# Fitting a minibinder to a helix and strand of a monooxygenase

This site on an antibiotic biosynthesis monooxygenase from Rhodobacterales poses a problem of mixed chemistry. A helix presents nonpolar side chains between an aspartate and an arginine, while the neighbouring loop and strand offer backbone groups for hydrogen bonding. A binder must cover the greasy surface without leaving buried polar groups unpaired.

Target sequence: MQLLIQNTTNDPEAWKNVFETDREAQAAAGLSLLQMWHAEGDPNAIWLLFEVSDRDRAQAWVDSPQSALHATRAGIIDSAVHFLQIA

Starting minibinder, 93 residues: SNIQKLRRIAMVLYVIAREQGDKEKMKRLEEIFRPMLPSAKQLRGIKLEDVLEIADEEEAEELRKIYERVRSGELDLEELIREVKEEMEKAAQ

Backbone model:
Amino acid sequence: MQLLIQNTTNDPEAWKNVFETDREAQAAAGLSLLQMWHAEGDPNAIWLLFEVSDRDRAQAWVDSPQSALHATRAGIIDSAVHFLQIA
Amino acid sequence: SNIQKLRRIAMVLYVIAREQGDKEKMKRLEEIFRPMLPSAKQLRGIKLEDVLEIADEEEAEELRKIYERVRSGELDLEELIREVKEEMEKAAQ
Repeated sequence: MQLLIQNTTNDPEAWKNVFETDREAQAAAGLSLLQMWHAEGDPNAIWLLFEVSDRDRAQAWVDSPQSALHATRAGIIDSAVHFLQIA
Repeated sequence: SNIQKLRRIAMVLYVIAREQGDKEKMKRLEEIFRPMLPSAKQLRGIKLEDVLEIADEEEAEELRKIYERVRSGELDLEELIREVKEEMEKAAQ
């Protein structure tokens, strides 16, 4: 199972710093980063793909107040999440 | 940035609305966060202390004053929600 996240930030440097501070929490939630991109020509539009080893812990991470606080620090103005499985 | 500051203010207003058990105001605040937060559940566990910790000292003092003045009735929660919603909509354009 995988988790695809799209974040749009108005401060990509802050986003990077916050993302690095969150790496332990991601691992504790059973999330392993597979790929990070930004949209072609747009460093503000970031895409993340995670492998999900624990569906319930991943949902708890998505729903956590810590994720909202991190999003605020990271300058996120839009965010979308998608849990994915093989079709 | 201005949207980050507005977001922190809105979180303080959410804490107050939740303390008052005001589900209508909680829903309105959740809606203005919707494009920025993928899950409204993220707001339910936020504490005042958490919001203050992500702000610098000057902003944290301002946020503390907003919290106290709204709880005392000196500032009107309804009017502040409207003002924050309006300013966040401008910042999103």

Nothing here comes from an assay; all structures and effects on binding are a model's predictions. Each step alters the baseline, meaning the best design so far.

## Along the target helix and its flanking loops

Problem 1. Binder Gln42 hydrogen-bonds to the backbones of target Val62 and Asp63 and rests against Asp63, Ser64, Ser67 and Ala68. Binder Ile54 meets target Leu69, Thr72 and Arg73. If Gln42Leu and Ile54Trp were made, would binding suffer?

Solution. Yes, predicted binding suffers, and the baseline stays. The variant cannot be placed reliably. Losing glutamine's amide or adding tryptophan's bulk could be responsible.

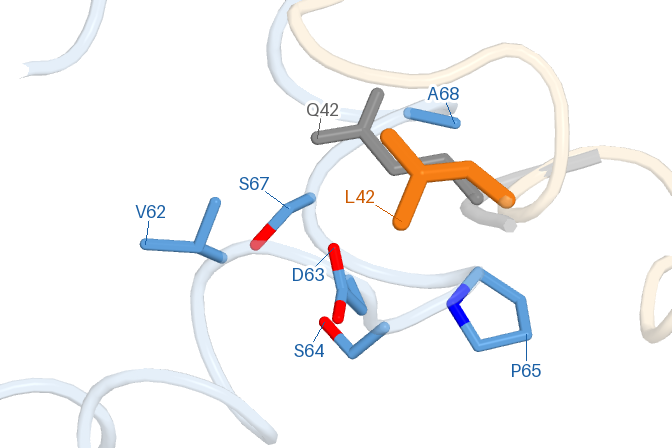
Gln42Leu, with the old side chain gray, the new one orange, and target Val62 to Pro65, Ser67 and Ala68 blue. Dashes in these pictures mark polar contacts in a single prediction; the text follows the consensus of the predictions, so the two can differ.

Problem 2. Binder Asp50 lies against target Leu69. What is your best estimate: does Asp50Val strengthen, weaken or preserve binding?

Solution. It weakens binding greatly, by this estimate, and is dropped. No dependable pose emerges to explain why, but a leucine neighbour evidently does not guarantee that a nonpolar replacement will help.

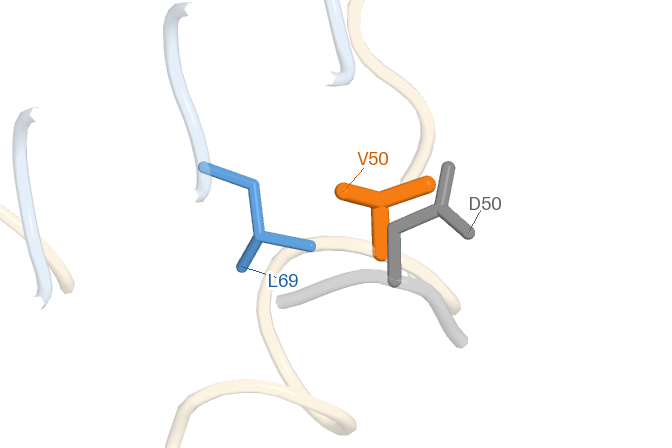
Asp50Val beside target Leu69.

Problem 3. On the binder's first helix, Ile3 grazes target Asn10 and Arg8 grazes target Thr72. Do Ile3Glu and Arg8Asp give better affinity than the baseline has?

Solution. No, predicted affinity is poorer, and the binding geometry is uncertain. Two new carboxylates may be costly to draw out of water, though neither is tested alone.

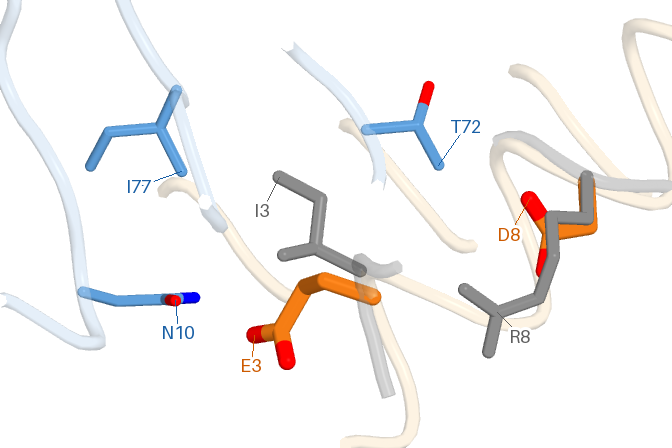
Arg8Asp and Ile3Glu, laid onto the earlier design's pose, with target Asn10, Thr72 and Ile77.

Problem 4. Binder Gln4 touches target Gly75, while binder Gln42 sits at the Asp63 end of the target helix. Indicate whether Gln4Arg with Gln42Lys raises, lowers or preserves binding.

Solution. The pair lowers predicted binding and leaves no trustworthy pose. Lysine near target Asp63 might suggest a salt bridge, but nothing here shows one forming.

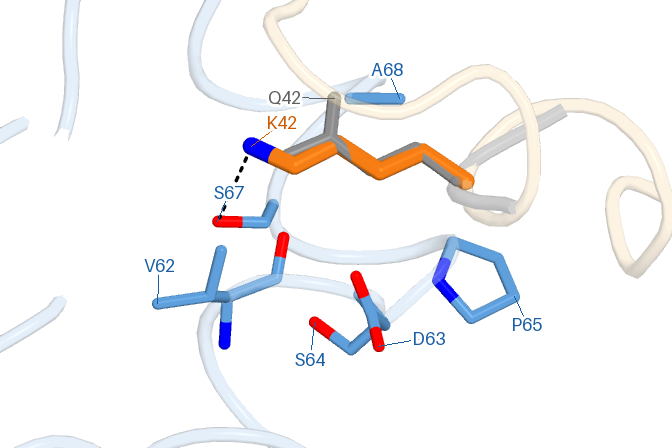
Gln42Lys with target Val62 to Pro65, Ser67 and Ala68.

Problem 5. Binder Ser39, in a loop, hydrogen-bonds to target Asp63, which binder Gln42 also contacts. Is the version with Ser39Ala and Gln42Lys a better binder than the baseline?

Solution. No, it is predicted to be far poorer, with its placement unresolved. Alanine lacks serine's hydroxyl, which may explain why this pair fares worse than the previous one. The starting design remains the baseline.

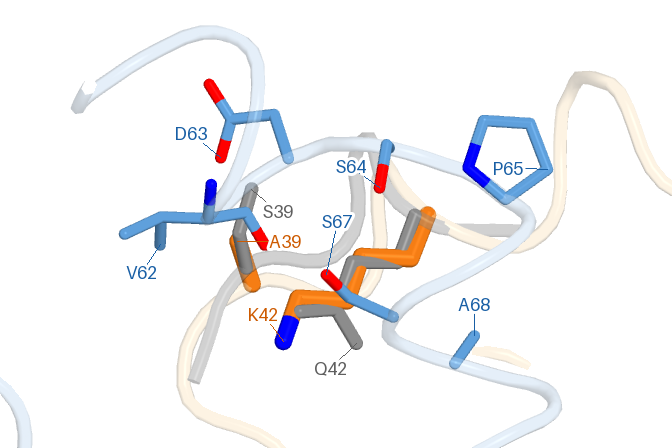
Gln42Lys and Ser39Ala around target Asp63 and its neighbours.

Problem 6. Binder Ile3 only brushes target Asn10, whereas binder Gln42 reaches from target Val62 to Ala68. Would a variant with Ile3Arg and Gln42Ala be a stronger or weaker candidate?

Solution. Much stronger, the model suggests, and it becomes the baseline. Arg3 settles against target Ile77, and binder Gln4 gains contact with target Thr72. Ala42 gives up most of glutamine's contacts but keeps the backbone-to-backbone hydrogen bond with target Asp63. A small residue may let the binder seat better, or arginine's reach may supply the gain; the step cannot separate them.

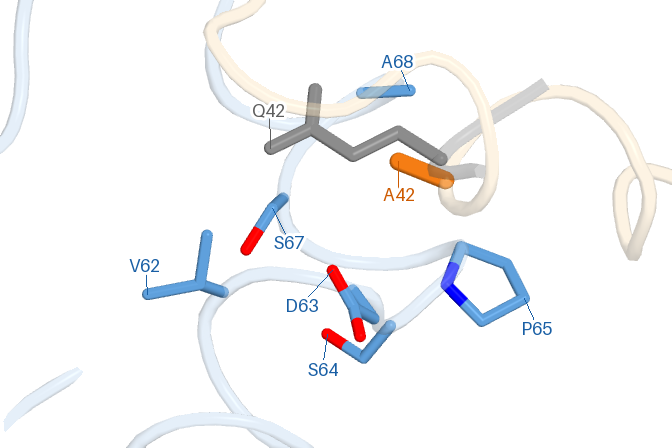
Gln42Ala with target Val62 to Pro65, Ser67 and Ala68.

Problem 7. Binder Arg7, on the first helix, hydrogen-bonds to the backbone of target Ile76. If Arg7Met were made, would binding suffer?

Solution. No, predicted binding actually improves, and Met7 is carried forward. It merely skims target Thr72, but binder Arg3 takes over the bond to Ile76. Binder Pro38 also gains contact with target Ser79, and binder Ile46 with target Ala68. Perhaps two arginines a turn apart compete for one backbone site, and removing one lets the other settle.

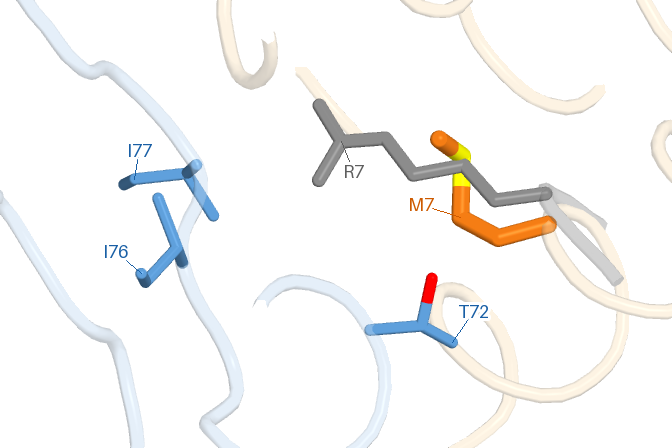
Arg7Met with target Thr72, Ile76 and Ile77.

## The helix face around target Leu69 and Thr72

Problem 8. Binder Ile54, on the fourth helix, covers target Leu69, Thr72 and Arg73. Would you estimate that Ile54Val strengthens, weakens or preserves binding?

Solution. It weakens binding, by this estimate. Val54 keeps Leu69 and Arg73 but loses Thr72. Binder Met11 picks up that threonine, while binder Ile46 leaves target Ala68. Valine is one carbon smaller and probably fills the space less well.

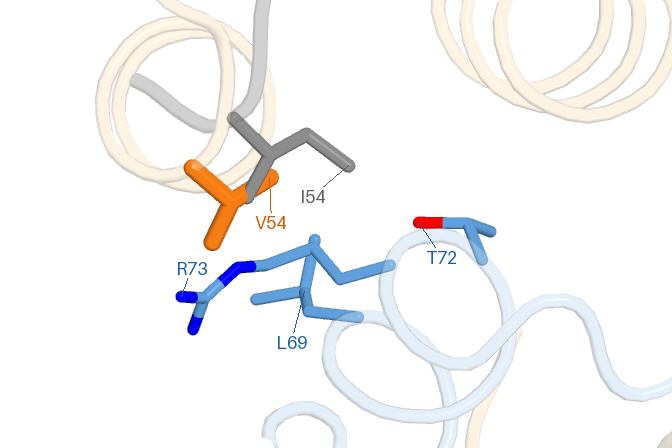
Ile54Val facing target Leu69, Thr72 and Arg73.

Problem 9. Binder Val51 lightly touches target Leu69, a turn away from where binder Ile54 spans target Leu69, Thr72 and Arg73. Do Val51Ile and Ile54Val give better affinity than the baseline has?

Solution. No, computed affinity is poorer. Ile51 still hardly reaches Leu69, Val54 again misses Thr72, and binder Pro38 loses target Ser79. A carbon added at position 51 apparently cannot replace one removed at 54.

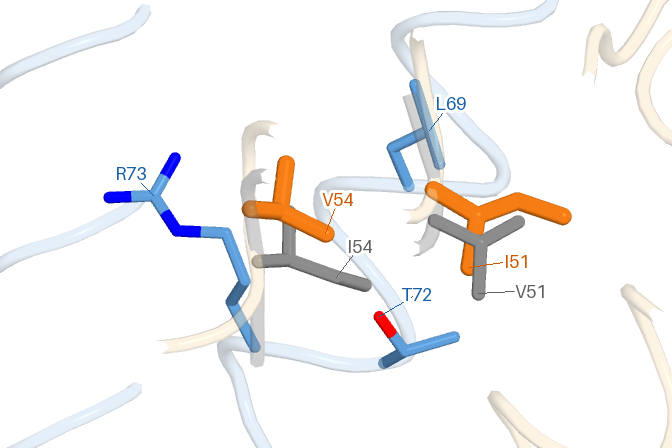
Ile54Val and Val51Ile with target Leu69, Thr72 and Arg73.

Problem 10. Binder Met36, on the second helix, now nestles among target Ala71, Thr72, Ile76 and Ile77, sharing Thr72 with binder Ile54. Indicate whether Met36Phe with Ile54Val raises, lowers or preserves binding.

Solution. The pair lowers predicted binding sharply. Phe36 retains only Ile77, Val54 loses Thr72, and binder Arg3 loses its bond to Ile76. Binder Met7 and Arg8 gain contacts with Thr72, including a hydrogen bond from Arg8, without rescuing the design. A rigid ring probably cannot follow the contour that flexible methionine fits.

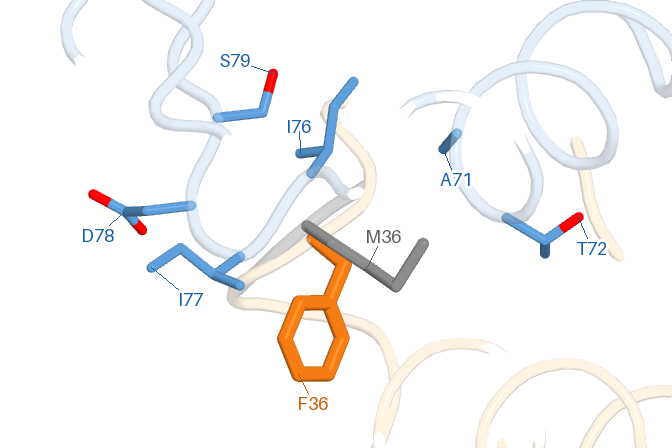
Met36Phe with target Ala71, Thr72 and Ile76 to Ser79.

Problem 11. Binder Met36 bridges the target's helix and strand, while binder Asp56, in a loop, has no lasting target contact. Is the version with Met36Phe and Asp56Ser a better binder than the baseline?

Solution. No, it is modelled as a poorer binder. Ser56 finds no steady partner, and Phe36 again holds only target Ile77. Binder Arg3 loses its bond to target Ile76, and binder Pro38 and Ile54 lose target Ser79 and Thr72, respectively. The recurring pattern makes phenylalanine the likelier cause.

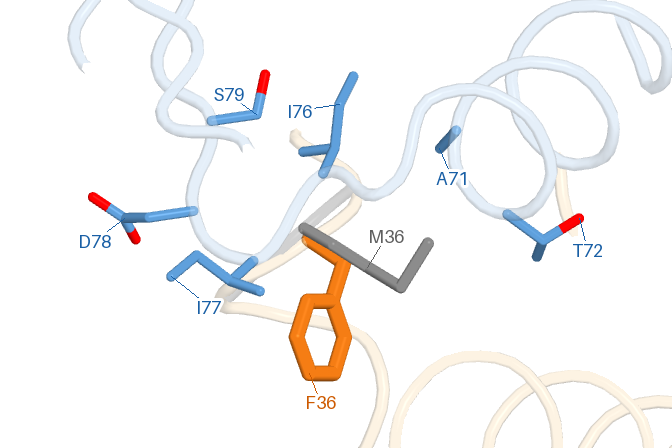
Met36Phe among target Ala71, Thr72, Ile76 and Ile77.

Problem 12. Binder Arg82, on the sixth helix, makes no steady target contact, and binder Ile54 rests on target Leu69, Thr72 and Arg73. Would Ile54Val with Arg82Lys make a stronger or weaker candidate?

Solution. Weaker, the prediction suggests, so the baseline from step 7 stands. Lys82 stays out of the interface, Val54 loses Thr72, and binder Pro38 loses target Ser79. Given step 8, the shorter valine seems sufficient explanation.

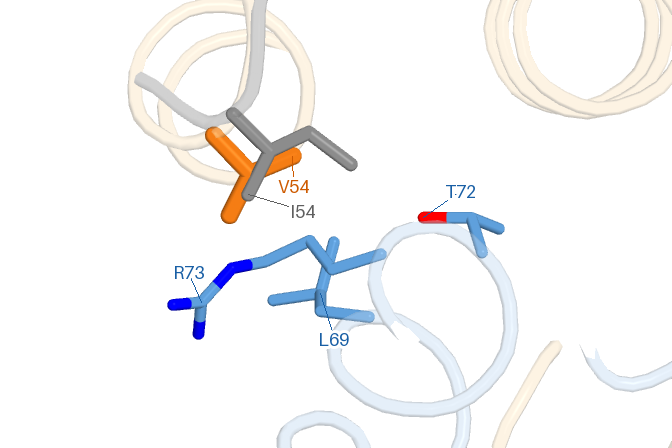
Ile54Val beside target Leu69, Thr72 and Arg73.

## The target strand and the adjoining helix

Problem 13. Binder Pro35 makes a backbone-to-backbone hydrogen bond with target Ser79, and binder Pro38 lies on target Ser79 and Val81. If Pro35His and Pro38Tyr were made, would binding suffer?

Solution. No, predicted binding holds about steady, and the baseline is kept. His35 preserves the bond and adds further hydrogen bonding to Ser79. Tyr38 keeps proline's partners, reaches target Ile5 and Trp61, and hydrogen-bonds to target Asn7. However, binder Arg3 loses its bond to target Ile76, and binder Met36 leaves target Ala71 and Thr72. The gains and losses plausibly cancel.

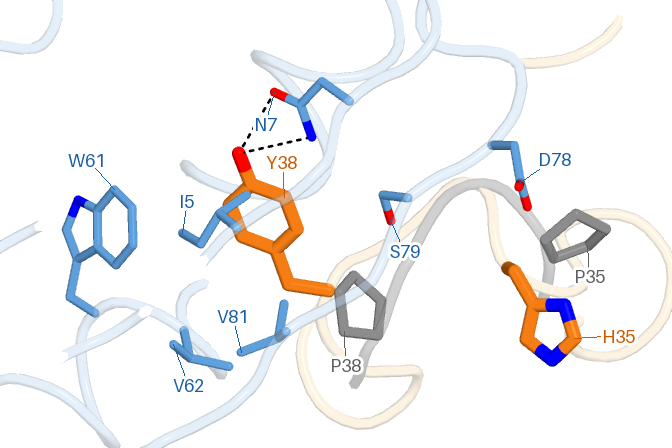
Pro38Tyr and Pro35His with target Ile5, Asn7, Trp61, Ser79 and Val81.

Problem 14. On the binder's third helix, Lys41 and Ala42 both touch target Asp63, and Ala42 hydrogen-bonds to it backbone to backbone. By your best estimate, do Lys41Gly and Ala42Glu strengthen, weaken or preserve binding?

Solution. They weaken it greatly, by this estimate, and no reliable complex results. Removing a positive charge and adding a negative one beside Asp63 could cause repulsion, and glycine may also loosen the binder's helix.

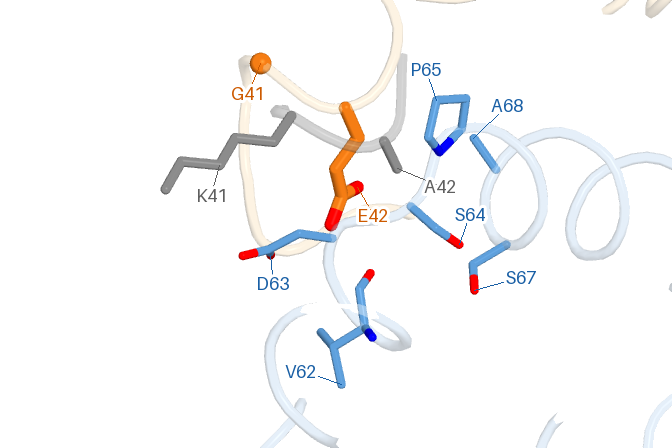
Ala42Glu and Lys41Gly around target Asp63 and its neighbours.

Problem 15. Binder Met36 contacts target Ala71, Thr72, Ile76 and Ile77. Does Met36Leu give better affinity than the baseline has?

Solution. No, expected affinity is poorer, and methionine stays. Leu36 keeps both isoleucines but loses Ala71 and Thr72. Being nonpolar is apparently not enough: branched leucine, like rigid phenylalanine, seems unable to reach the target helix as methionine's slender chain does.

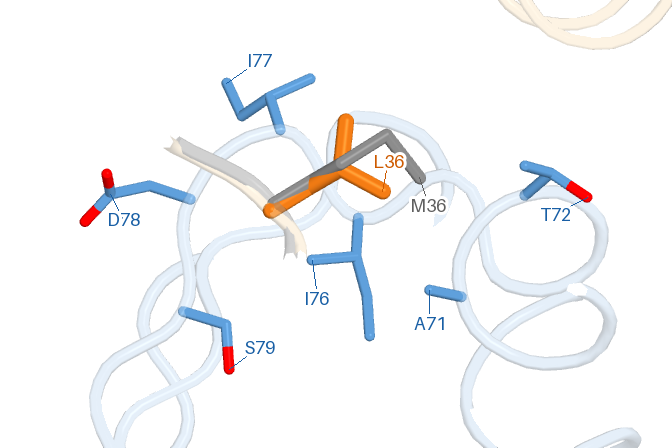
Met36Leu with target Ala71, Thr72 and Ile76 to Ser79.

Problem 16. Binder Arg8 grazes target Thr72, and binder Ile46, in a loop, rests on target Pro65 and Ala68. Indicate whether Arg8Ala with Ile46Tyr raises, lowers or preserves binding.

Solution. The pair raises predicted binding, and both substitutions join the baseline. Tyr46 trades isoleucine's partners for target Leu69. Ala8 still only skims Thr72, while binder Met11 now presses against it. The ring may cover the leucine well, and trimming arginine may give Met11 room, but neither effect is isolated.

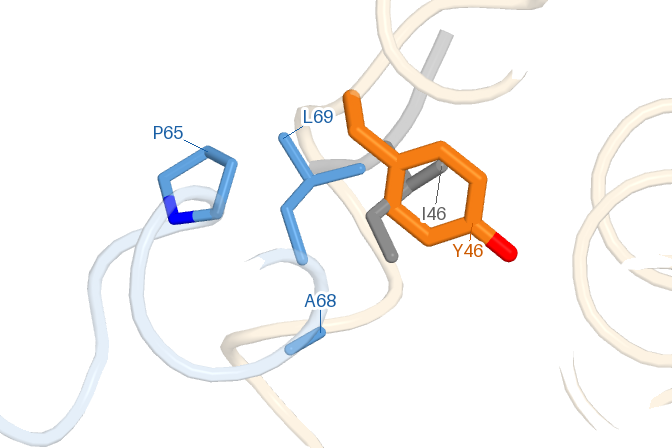
Ile46Tyr with target Pro65, Ala68 and Leu69.

Problem 17. Binder Arg18, on the first helix, has no consistent target partner, and binder Met36 now touches target Ala71, Ile76 and Ile77. Is the version with Arg18Ser and Met36Phe a better binder than the baseline?

Solution. No, it is predicted to be far poorer, and its pose is too uncertain to read. Phenylalanine is again suspect, although serine could also destabilize the binder's first helix.

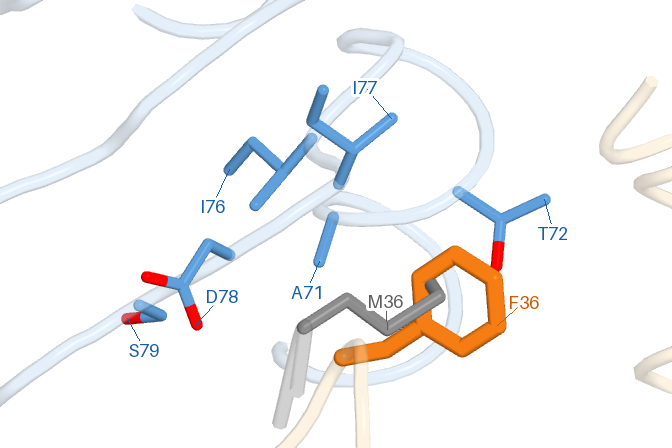
Met36Phe beside target Ala71, Thr72 and Ile76 to Ser79.

## The whole interface

The best design comes from step 16 and carries Ile3Arg, Arg7Met, Arg8Ala, Gln42Ala and Ile46Tyr. It is predicted to bind far better than the start, and its interface is modelled with confidence.

Final sequence: SNRQKLMAIAMVLYVIAREQGDKEKMKRLEEIFRPMLPSAKALRGYKLEDVLEIADEEEAEELRKIYERVRSGELDLEELIREVKEEMEKAAQ

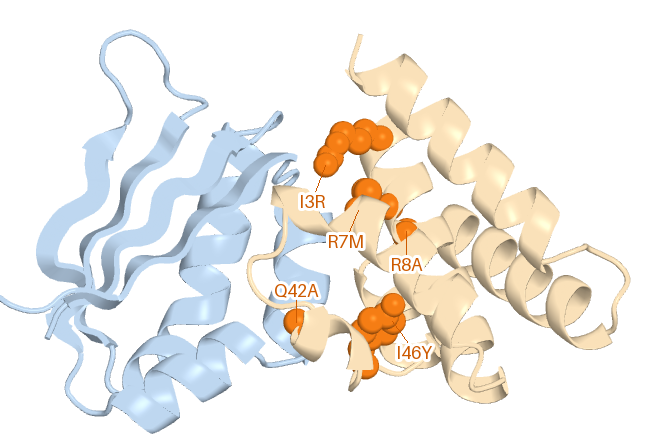
The final complex, with the target pale blue, the binder pale orange and the side chains that differ from the start as orange spheres.

At the centre, the predictions favor nonpolar side chains of particular shapes. Flexible binder Met36 fits target Ala71, Ile76 and Ile77, binder Ile54 spans target Leu69, Thr72 and Arg73, and binder Met11 covers target Ala68, Leu69 and Thr72. Binder Tyr46 and Asp50 also flank Leu69.

Around the rim, they favor hydrogen bonds: binder Arg3 to the backbone of target Ile76, with methionine rather than a second arginine at binder position 7, and the backbone of binder Pro35 to target Ser79, with binder Pro38 lying on the strand. Target Asp63 is met by the binder's polar Ser39, positive Lys41 and small Ala42, although these positions are only tested in paired substitutions.

The predictions disfavor leucine at binder position 36 and valine at 50 or 54. On the weaker evidence of paired changes, they also disfavor phenylalanine at 36, leucine, lysine or glutamate at 42, and acidic residues at 3 and 8.